Designing a nanobody against a SAVED domain protein

Our target is a SMODS-associated and fused to various effectors (SAVED) domain-containing protein. The site combines an exposed strand with neighboring helices and loops.

Here is the target: MEDMKESWGRKVSPVFVLEVGRPIVSSAASQLGESEKDLTVLSVPRTITETEIPKIAAKAYKMIMELGRGGETVTVILSGPLALAFELGQAIGLSHVNIVLYQFTSGKYFKVPPLTREDLFR

And here is the starting nanobody: QVKLQQSGGGLVQPGGSLRLSCAASESINRNYIMGWYRQAPGNQRELVATITGIGRADYADSVKGRFTISRDNAKNTVYLQMNNLEPGDTAVYYCNLKNIRNWDSDINYWGQGTQVTVSS

Predicted starting complex, target first:
């Protein structure tokens, strides 16, 4: 009987979606083979101003930190202004949470290879 | 608009157990943080327990080890199992759903309240 496996908690690779402007949640879920209800989403379905960028980045950061609090790698899918992605990246870089990043381009998501020490040095 | 239906309260002797339920009228996804609060007469409403969309629970110090929060997303329901109840647990218990999907506003929904009375 497999009921005891459910009492141990389900190991889930958490997925975070930041969608600013374009709606990407449905296509992200589909390409990842996930149900939309199993994604954690921060959505701003409009053009945003420069003064909103650090505030949105801060909330996205907090949501990612909560998802990764157990030491799990967080899959992050981004769509929005380059400055937003940059500020969020700076914040994540100050943390211990590991991410897998996807970039949305032309209706598809592409996994971004991790930046390695070898890439930076030599 | 989400509607919340609470059930499961009542009168119980010290040391007893109760299970509170709170069912949502719509599907619950991982963007909902769910929780339980309580308010005794003359006091401010206080946090009892929360559970995140991925199932991570946090508790007030006064209930740790005695209360367990859980959620069943398939049934759109959050539960509070209350064991080893004490007279100080007497209060009206409110469930809360907080949708955190939008950056500039968290949308909160509250249940109608369920009386729990612990009396010898």
């Amino acid at each position: 009987m497999e009921d005891m496996k459910e009492s141990w908690g389900r190991k889930v690779s958490p997925v975070f979606v930041l969608e600013v402007g374009r709606p990407i949640v449905s296509s992200a879920a589909s390409q990842l083979g996930e149900s939309e209800k199993d994604l954690t989403v921060l959505s701003v379905p409009r053009t945003i101003t420069e003064t909103e960028i650090p505030k949105i980045a801060a909330k996205a950061y907090k949501m990612i930190m909560e998802l990764g609090r157990g030491g799990e790698t967080v899959t992050v899918i981004l769509s929005g202004p380059l400055a937003l992605a940059f500020e969020l990246g700076q914040a994540i870089g100050l943390s211990h949470v590991n991410i897998v990043l996807y970039q949305f381009t032309s209706g598809k998501y592409f996994k971004v290879p991790p930046l390695t020490r070898e890439d930076l040095f030599r | 608009q989400v509607k919340l239906q609470q059930s499961g309260g009542g009168l119980v002797q010290p040391g007893g157990s109760l299970r509170l339920s709170c069912a949502a009228s719509e599907s619950i996804n991982r963007n909902y943080i769910m929780g339980w609060y309580r308010q005794a007469p003359g006091n401010q409403r206080e946090l009892v327990a929360t559970i995140t969309g991925i199932g991570r629970a946090d508790y007030a110090d006064s209930v740790k080890g005695r209360f367990t929060i859980s959620r069943d997303n398939a049934k759109n329901t959050v539960y509070l199992q209350m064991n080893n109840l004490e007279p100080g647990d007497t209060a009206v218990y409110y469930c809360n759903l907080k949708n955190i999907r939008n950056w500039d506003s968290d949308i909160n929904y509250w249940g109608q309240g369920t009386q729990v009375t612990v009396s010898s």

Numbering is sequential along each chain, with no antibody scheme. Every structure and binding effect here is computed, and none is measured. Each mutant is built on the running best and compared with it.

We begin in the binder's CDR1. The model suggests that Arg30Ile leaves affinity far lower than before. Arg30 makes a backbone hydrogen bond with target Lys37 and rests against Asp38; with isoleucine, the complex cannot be placed reliably. A branched hydrocarbon probably suits this charged edge poorly.

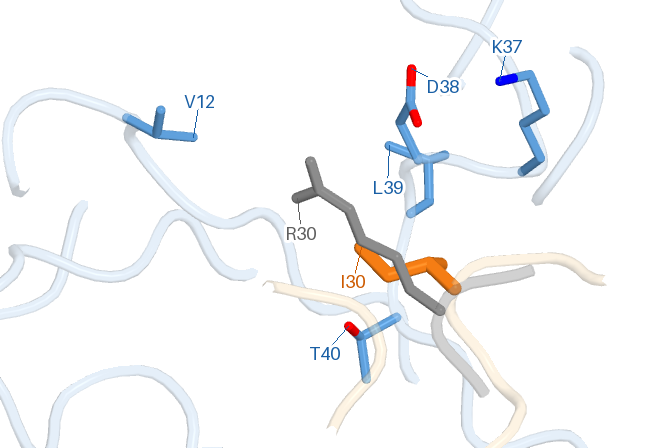
Arg30Ile near target Lys37 and Asp38, with the old side chain gray, the new one orange and target residues blue. Dashes in these pictures mark polar contacts in a single prediction; the discussion ignores those that don't recur across predictions.

In CDR3, Trp103Val + Asp104Thr reduces predicted affinity. Trp103 lies against target Val44, Glu52, Lys55 and Ile56, while Asp104 has no stable partner. The mutant's binding mode is uncertain. Valine may be too small for that patch, though the pair cannot be separated.

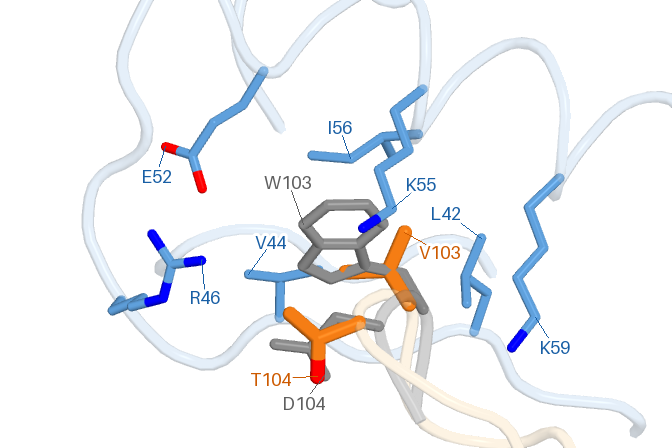
Trp103Val + Asp104Thr near target Val44, Glu52, Lys55 and Ile56.

Asn31Ile, modelled against the target, gives a large loss in affinity. Asn31 hydrogen-bonds to the backbone of target Val41, which an isoleucine side chain cannot do. That may be why no dependable docking emerges.

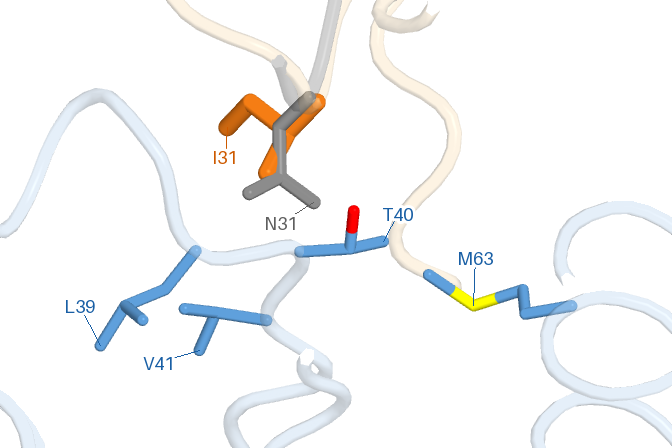
Asn31Ile, overlaid on the earlier pose, near target Thr40 and Val41.

The model suggests that Ile100Glu + Arg101Thr lowers affinity. Ile100 touches target Met63, while Arg101 forms a salt bridge with Glu19 and lies along Val41 and Ser43. The mutant has no clear placement. Either the new charge or the shorter side chain could be responsible.

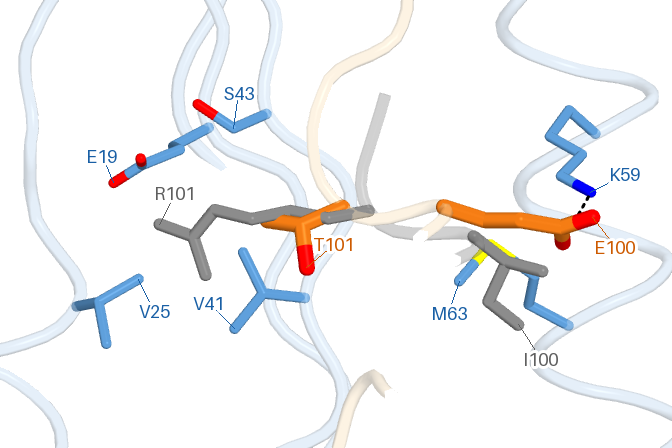
Ile100Glu + Arg101Thr near target Glu19, Val41, Ser43 and Met63.

Ile28Leu + Thr52Phe enhances predicted affinity. Leu28 grazes target Lys37, where isoleucine had no lasting contact, and Phe52 in CDR2 leans on Glu66 as threonine did. The ring may cover more surface, but these similar contacts explain little. Both mutations enter the running best.

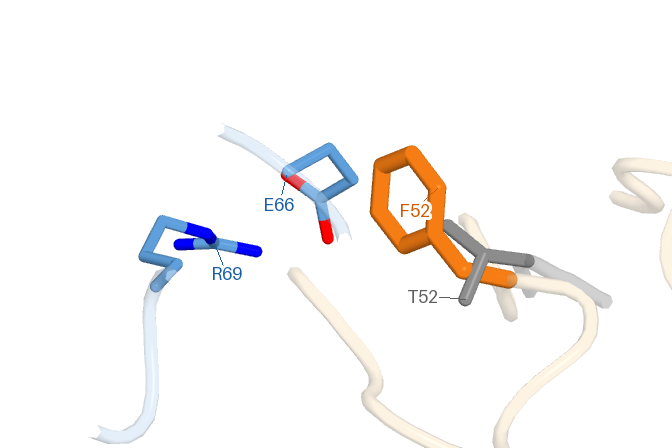
Thr52Phe near target Glu66 and Arg69.

For Arg30Val + Arg101Lys, the prediction is a large loss in affinity. The arginines lie along target Lys37 to Leu39 and against Val41 and Ser43, respectively, and without them the model finds no convincing arrangement. Valine may share isoleucine's problem at 30, so we cannot judge the lysine separately.

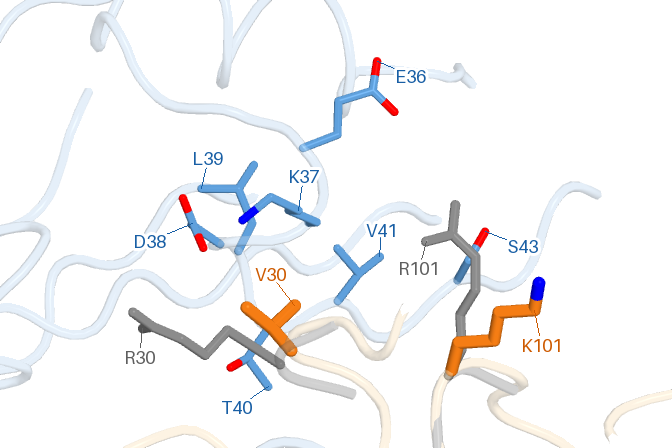
Arg30Val + Arg101Lys, overlaid on the earlier pose, near target Asp38, Leu39, Val41 and Ser43.

The model suggests that Arg56His + Trp103Phe raises affinity. His56 replaces arginine's salt bridges to target Glu66 and Glu72 with hydrogen bonds, keeps the bond to Glu66's backbone, and removes a positive charge beside Arg69. Phe103 gives up target Glu52, keeps Val44, Lys55 and Ile56, and adds Leu42, Lys59 and a backbone bond with Ser43.

Elsewhere, binder Ala57 gains a backbone bond to target Arg69, while Ile100 and Asn102 lose theirs to Lys59. Less repulsion and a better-seated ring are both plausible reasons for the gain, and both mutations carry forward.

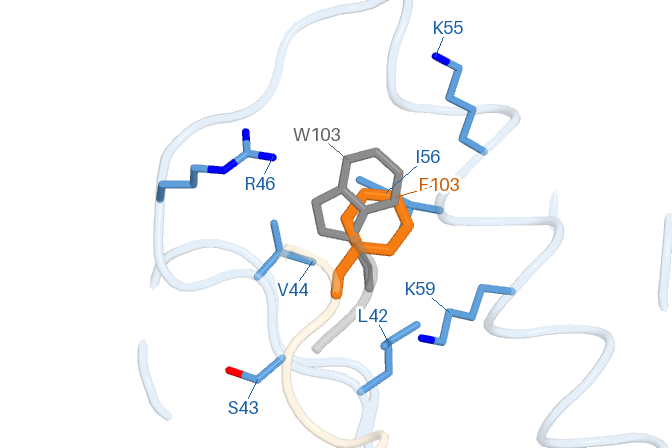
Trp103Phe near target Leu42, Ser43, Val44, Lys55, Ile56 and Lys59.

Arg30Gln + Asp106Ala reduces predicted affinity. Gln30 keeps the backbone bond with target Lys37, but loses the Thr40 contact and the salt bridge that arginine makes with Asp38 in the running best. Ala106 drops the salt bridge to Lys59. Either lost charge pairing might matter.

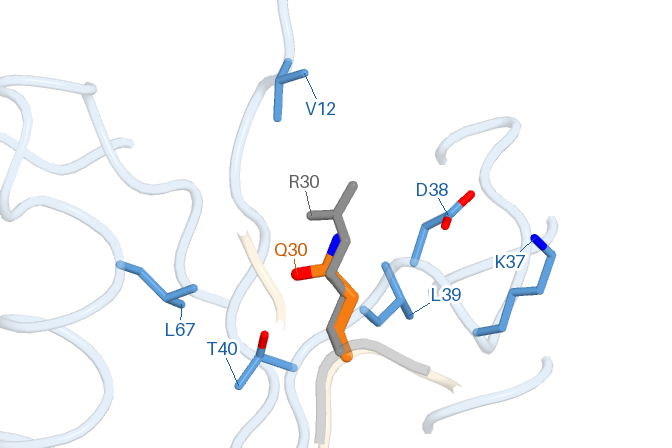
Arg30Gln near target Lys37, Asp38, Leu39 and Thr40.

His56Asn + Asp104Met gives a large computed loss in affinity. Of histidine's contacts, Asn56 retains only the bond to target Glu66's backbone. Met104 just brushes target Arg46, with which aspartate had formed a salt bridge. The binder also shifts, and its Ile54 leaves target Pro14 and Leu67, so the cost may be spread across the interface.

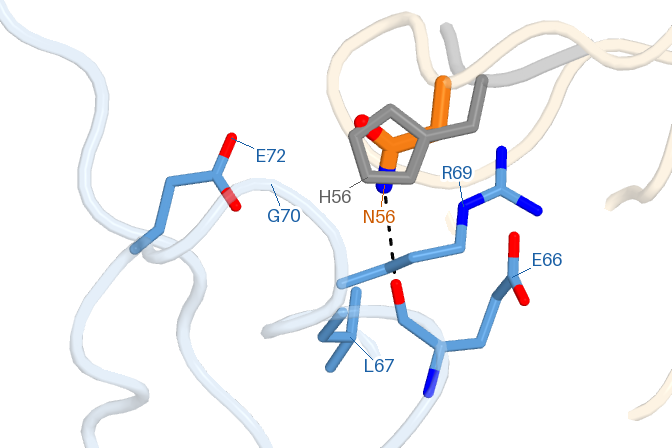
His56Asn near target Glu66, Arg69 and Glu72.

The model suggests that Phe52Lys + Arg101Asn leaves affinity much lower, with the pose unresolved. Lysine might seem a natural partner for target Glu66, where the ring rests, but Arg69 is also near. Asparagine, meanwhile, cannot reproduce Arg101's salt bridge to target Glu19. Either could contribute.

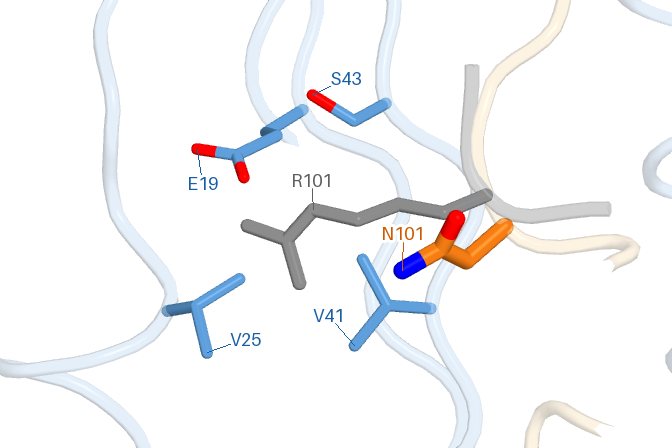
Arg101Asn near target Glu19, Val41 and Ser43.

Asn31Asp + Arg101Asn sharply reduces predicted affinity. Both original residues contact target Val41, and the mutant settles into no trustworthy position. Aspartate has asparagine's shape but cannot donate a side-chain hydrogen bond, a possible problem on top of losing the arginine.

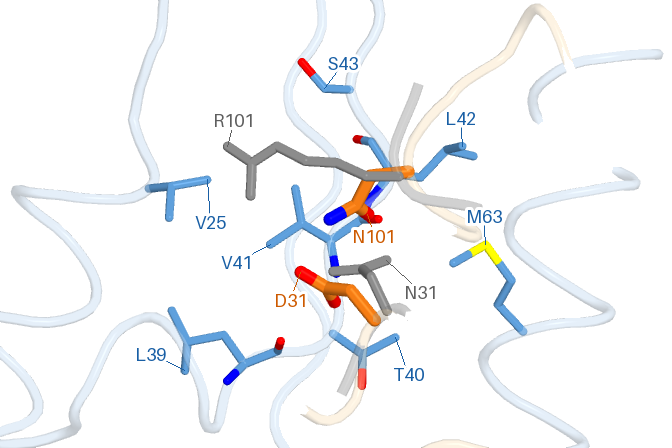
Asn31Asp + Arg101Asn, overlaid on the earlier pose, near target Thr40, Val41 and Ser43.

Asn29Asp gives a modelled loss in affinity. Either residue touches target Lys37, and the new charge earns no salt bridge there. Next door, binder Arg30 loses its pairing with target Asp38 and its contacts with Leu39 and Thr40. The added acid seems to unsettle the loop.

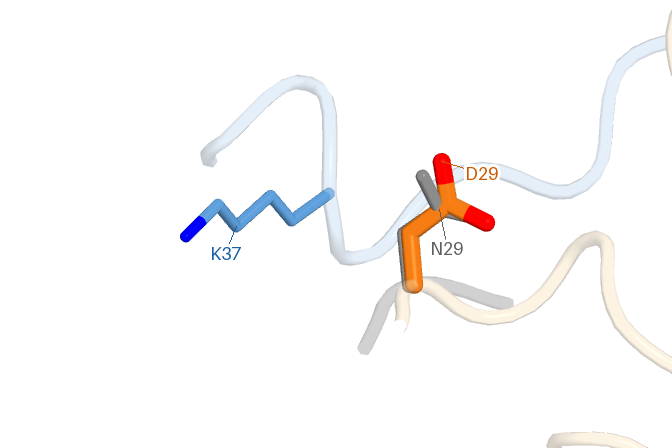
Asn29Asp beside target Lys37.

The model suggests that Phe52Leu + Arg101Phe leaves affinity far lower, and it cannot position the binder with confidence. Leucine offers target Glu66 less surface than the ring does, and phenylalanine at 101 has no charge for Glu19. Their separate effects are unknown.

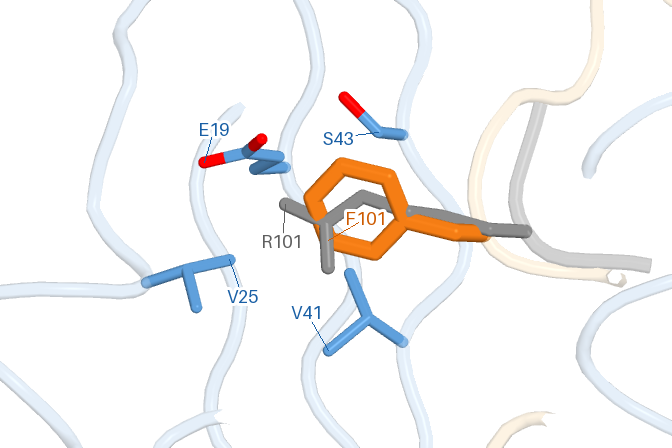
Arg101Phe near target Glu19, Val41 and Ser43.

Asn31Ile + Asp58Tyr greatly reduces predicted affinity and leaves the docking uncertain. It removes the side chains that hydrogen-bond to target Val41 and form a salt bridge with Arg69. Asn31Ile was already costly alone, so we learn little about tyrosine.

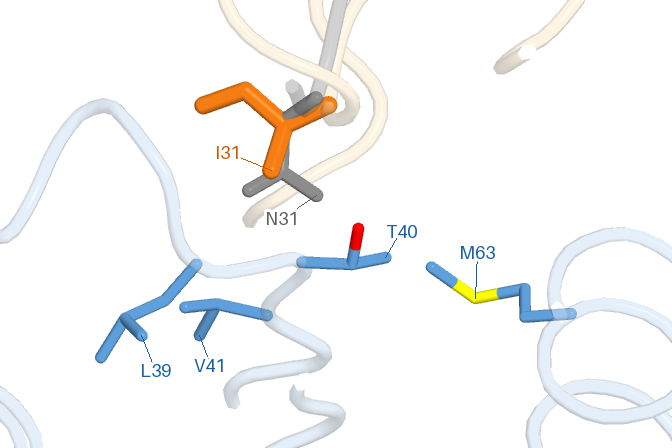
Asn31Ile near target Thr40 and Val41.

For Ile100Thr, the prediction is a gain in affinity. Isoleucine rests on target Met63, whereas threonine only skims Val41, Leu42 and Met63, and binder Asp106 loses its salt bridge to Lys59. These contacts do not explain the gain; perhaps a smaller, uncharged residue lets the loop settle. This mutant becomes the running best.

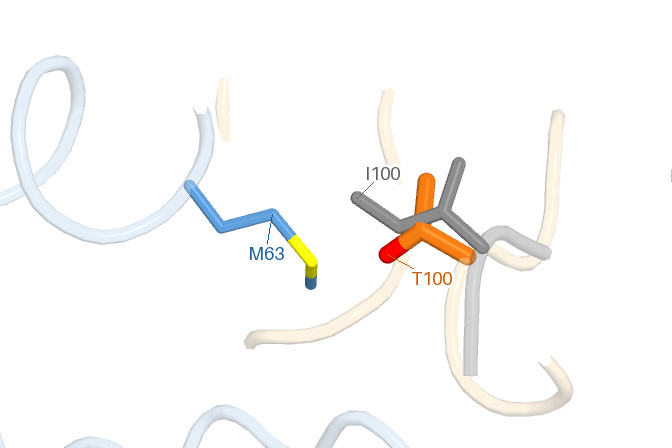
Ile100Thr beside target Met63.

The model suggests that His56Tyr lowers affinity. Tyrosine keeps contact with target Arg69 and Glu72 and bonds to Gly70's backbone, but loses histidine's whole hold on Glu66. Binder Asp106 regains its bridge to Lys59, apparently without making up the difference. The longer side chain probably overshoots Glu66.

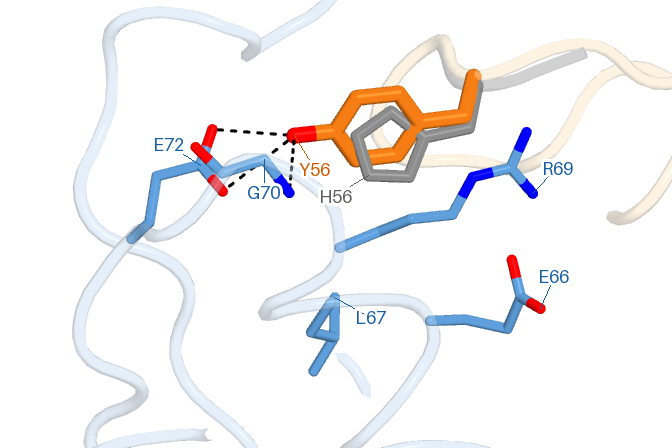
His56Tyr near target Glu66, Arg69, Gly70 and Glu72.

The best design overall carries Ile28Leu + Thr52Phe + Arg56His + Ile100Thr + Trp103Phe. It has a confidently modelled interface and is predicted to bind far better than the start.

Its sequence is: QVKLQQSGGGLVQPGGSLRLSCAASESLNRNYIMGWYRQAPGNQRELVATIFGIGHADYADSVKGRFTISRDNAKNTVYLQMNNLEPGDTAVYYCNLKNTRNFDSDINYWGQGTQVTVSS

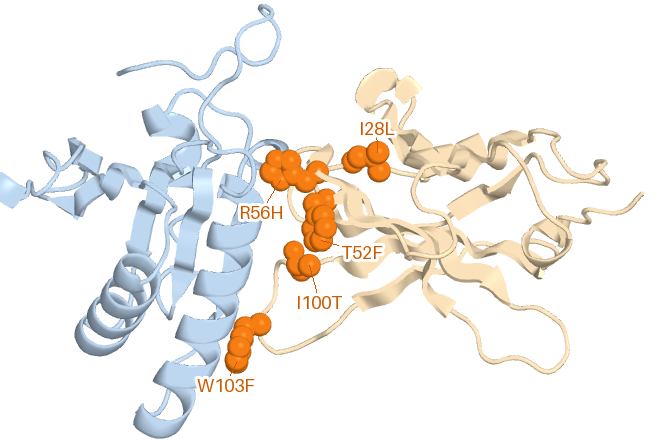
The final complex, with the target pale blue, the binder pale orange and the changed side chains as orange spheres.

So what does this target want? Along its strand and the residues just before it, the predictions favor a polar CDR1: neutral Asn29 at target Lys37, long, positive Arg30 by Asp38, and Asn31 bonding to Val41's backbone. In CDR2 they favor compact, hydrogen-bonding His56 between target Glu66 and Glu72, with Asp58 paired to Arg69. Phe52 beside Glu66 also belongs to the best design, though its benefit is never isolated.

In CDR3, the predictions favor small Thr100, and an aromatic ring at 103 against target Leu42, Val44 and Ile56, with Asp104 facing Arg46. Arg101, lying along the strand, is best kept: every mutant replacing it fares worse, although each carries another mutation too. The modelled losses argue against branched hydrophobic residues at binder positions 30 and 31, an acid at 29, and a side chain at 56 that lets go of target Glu66.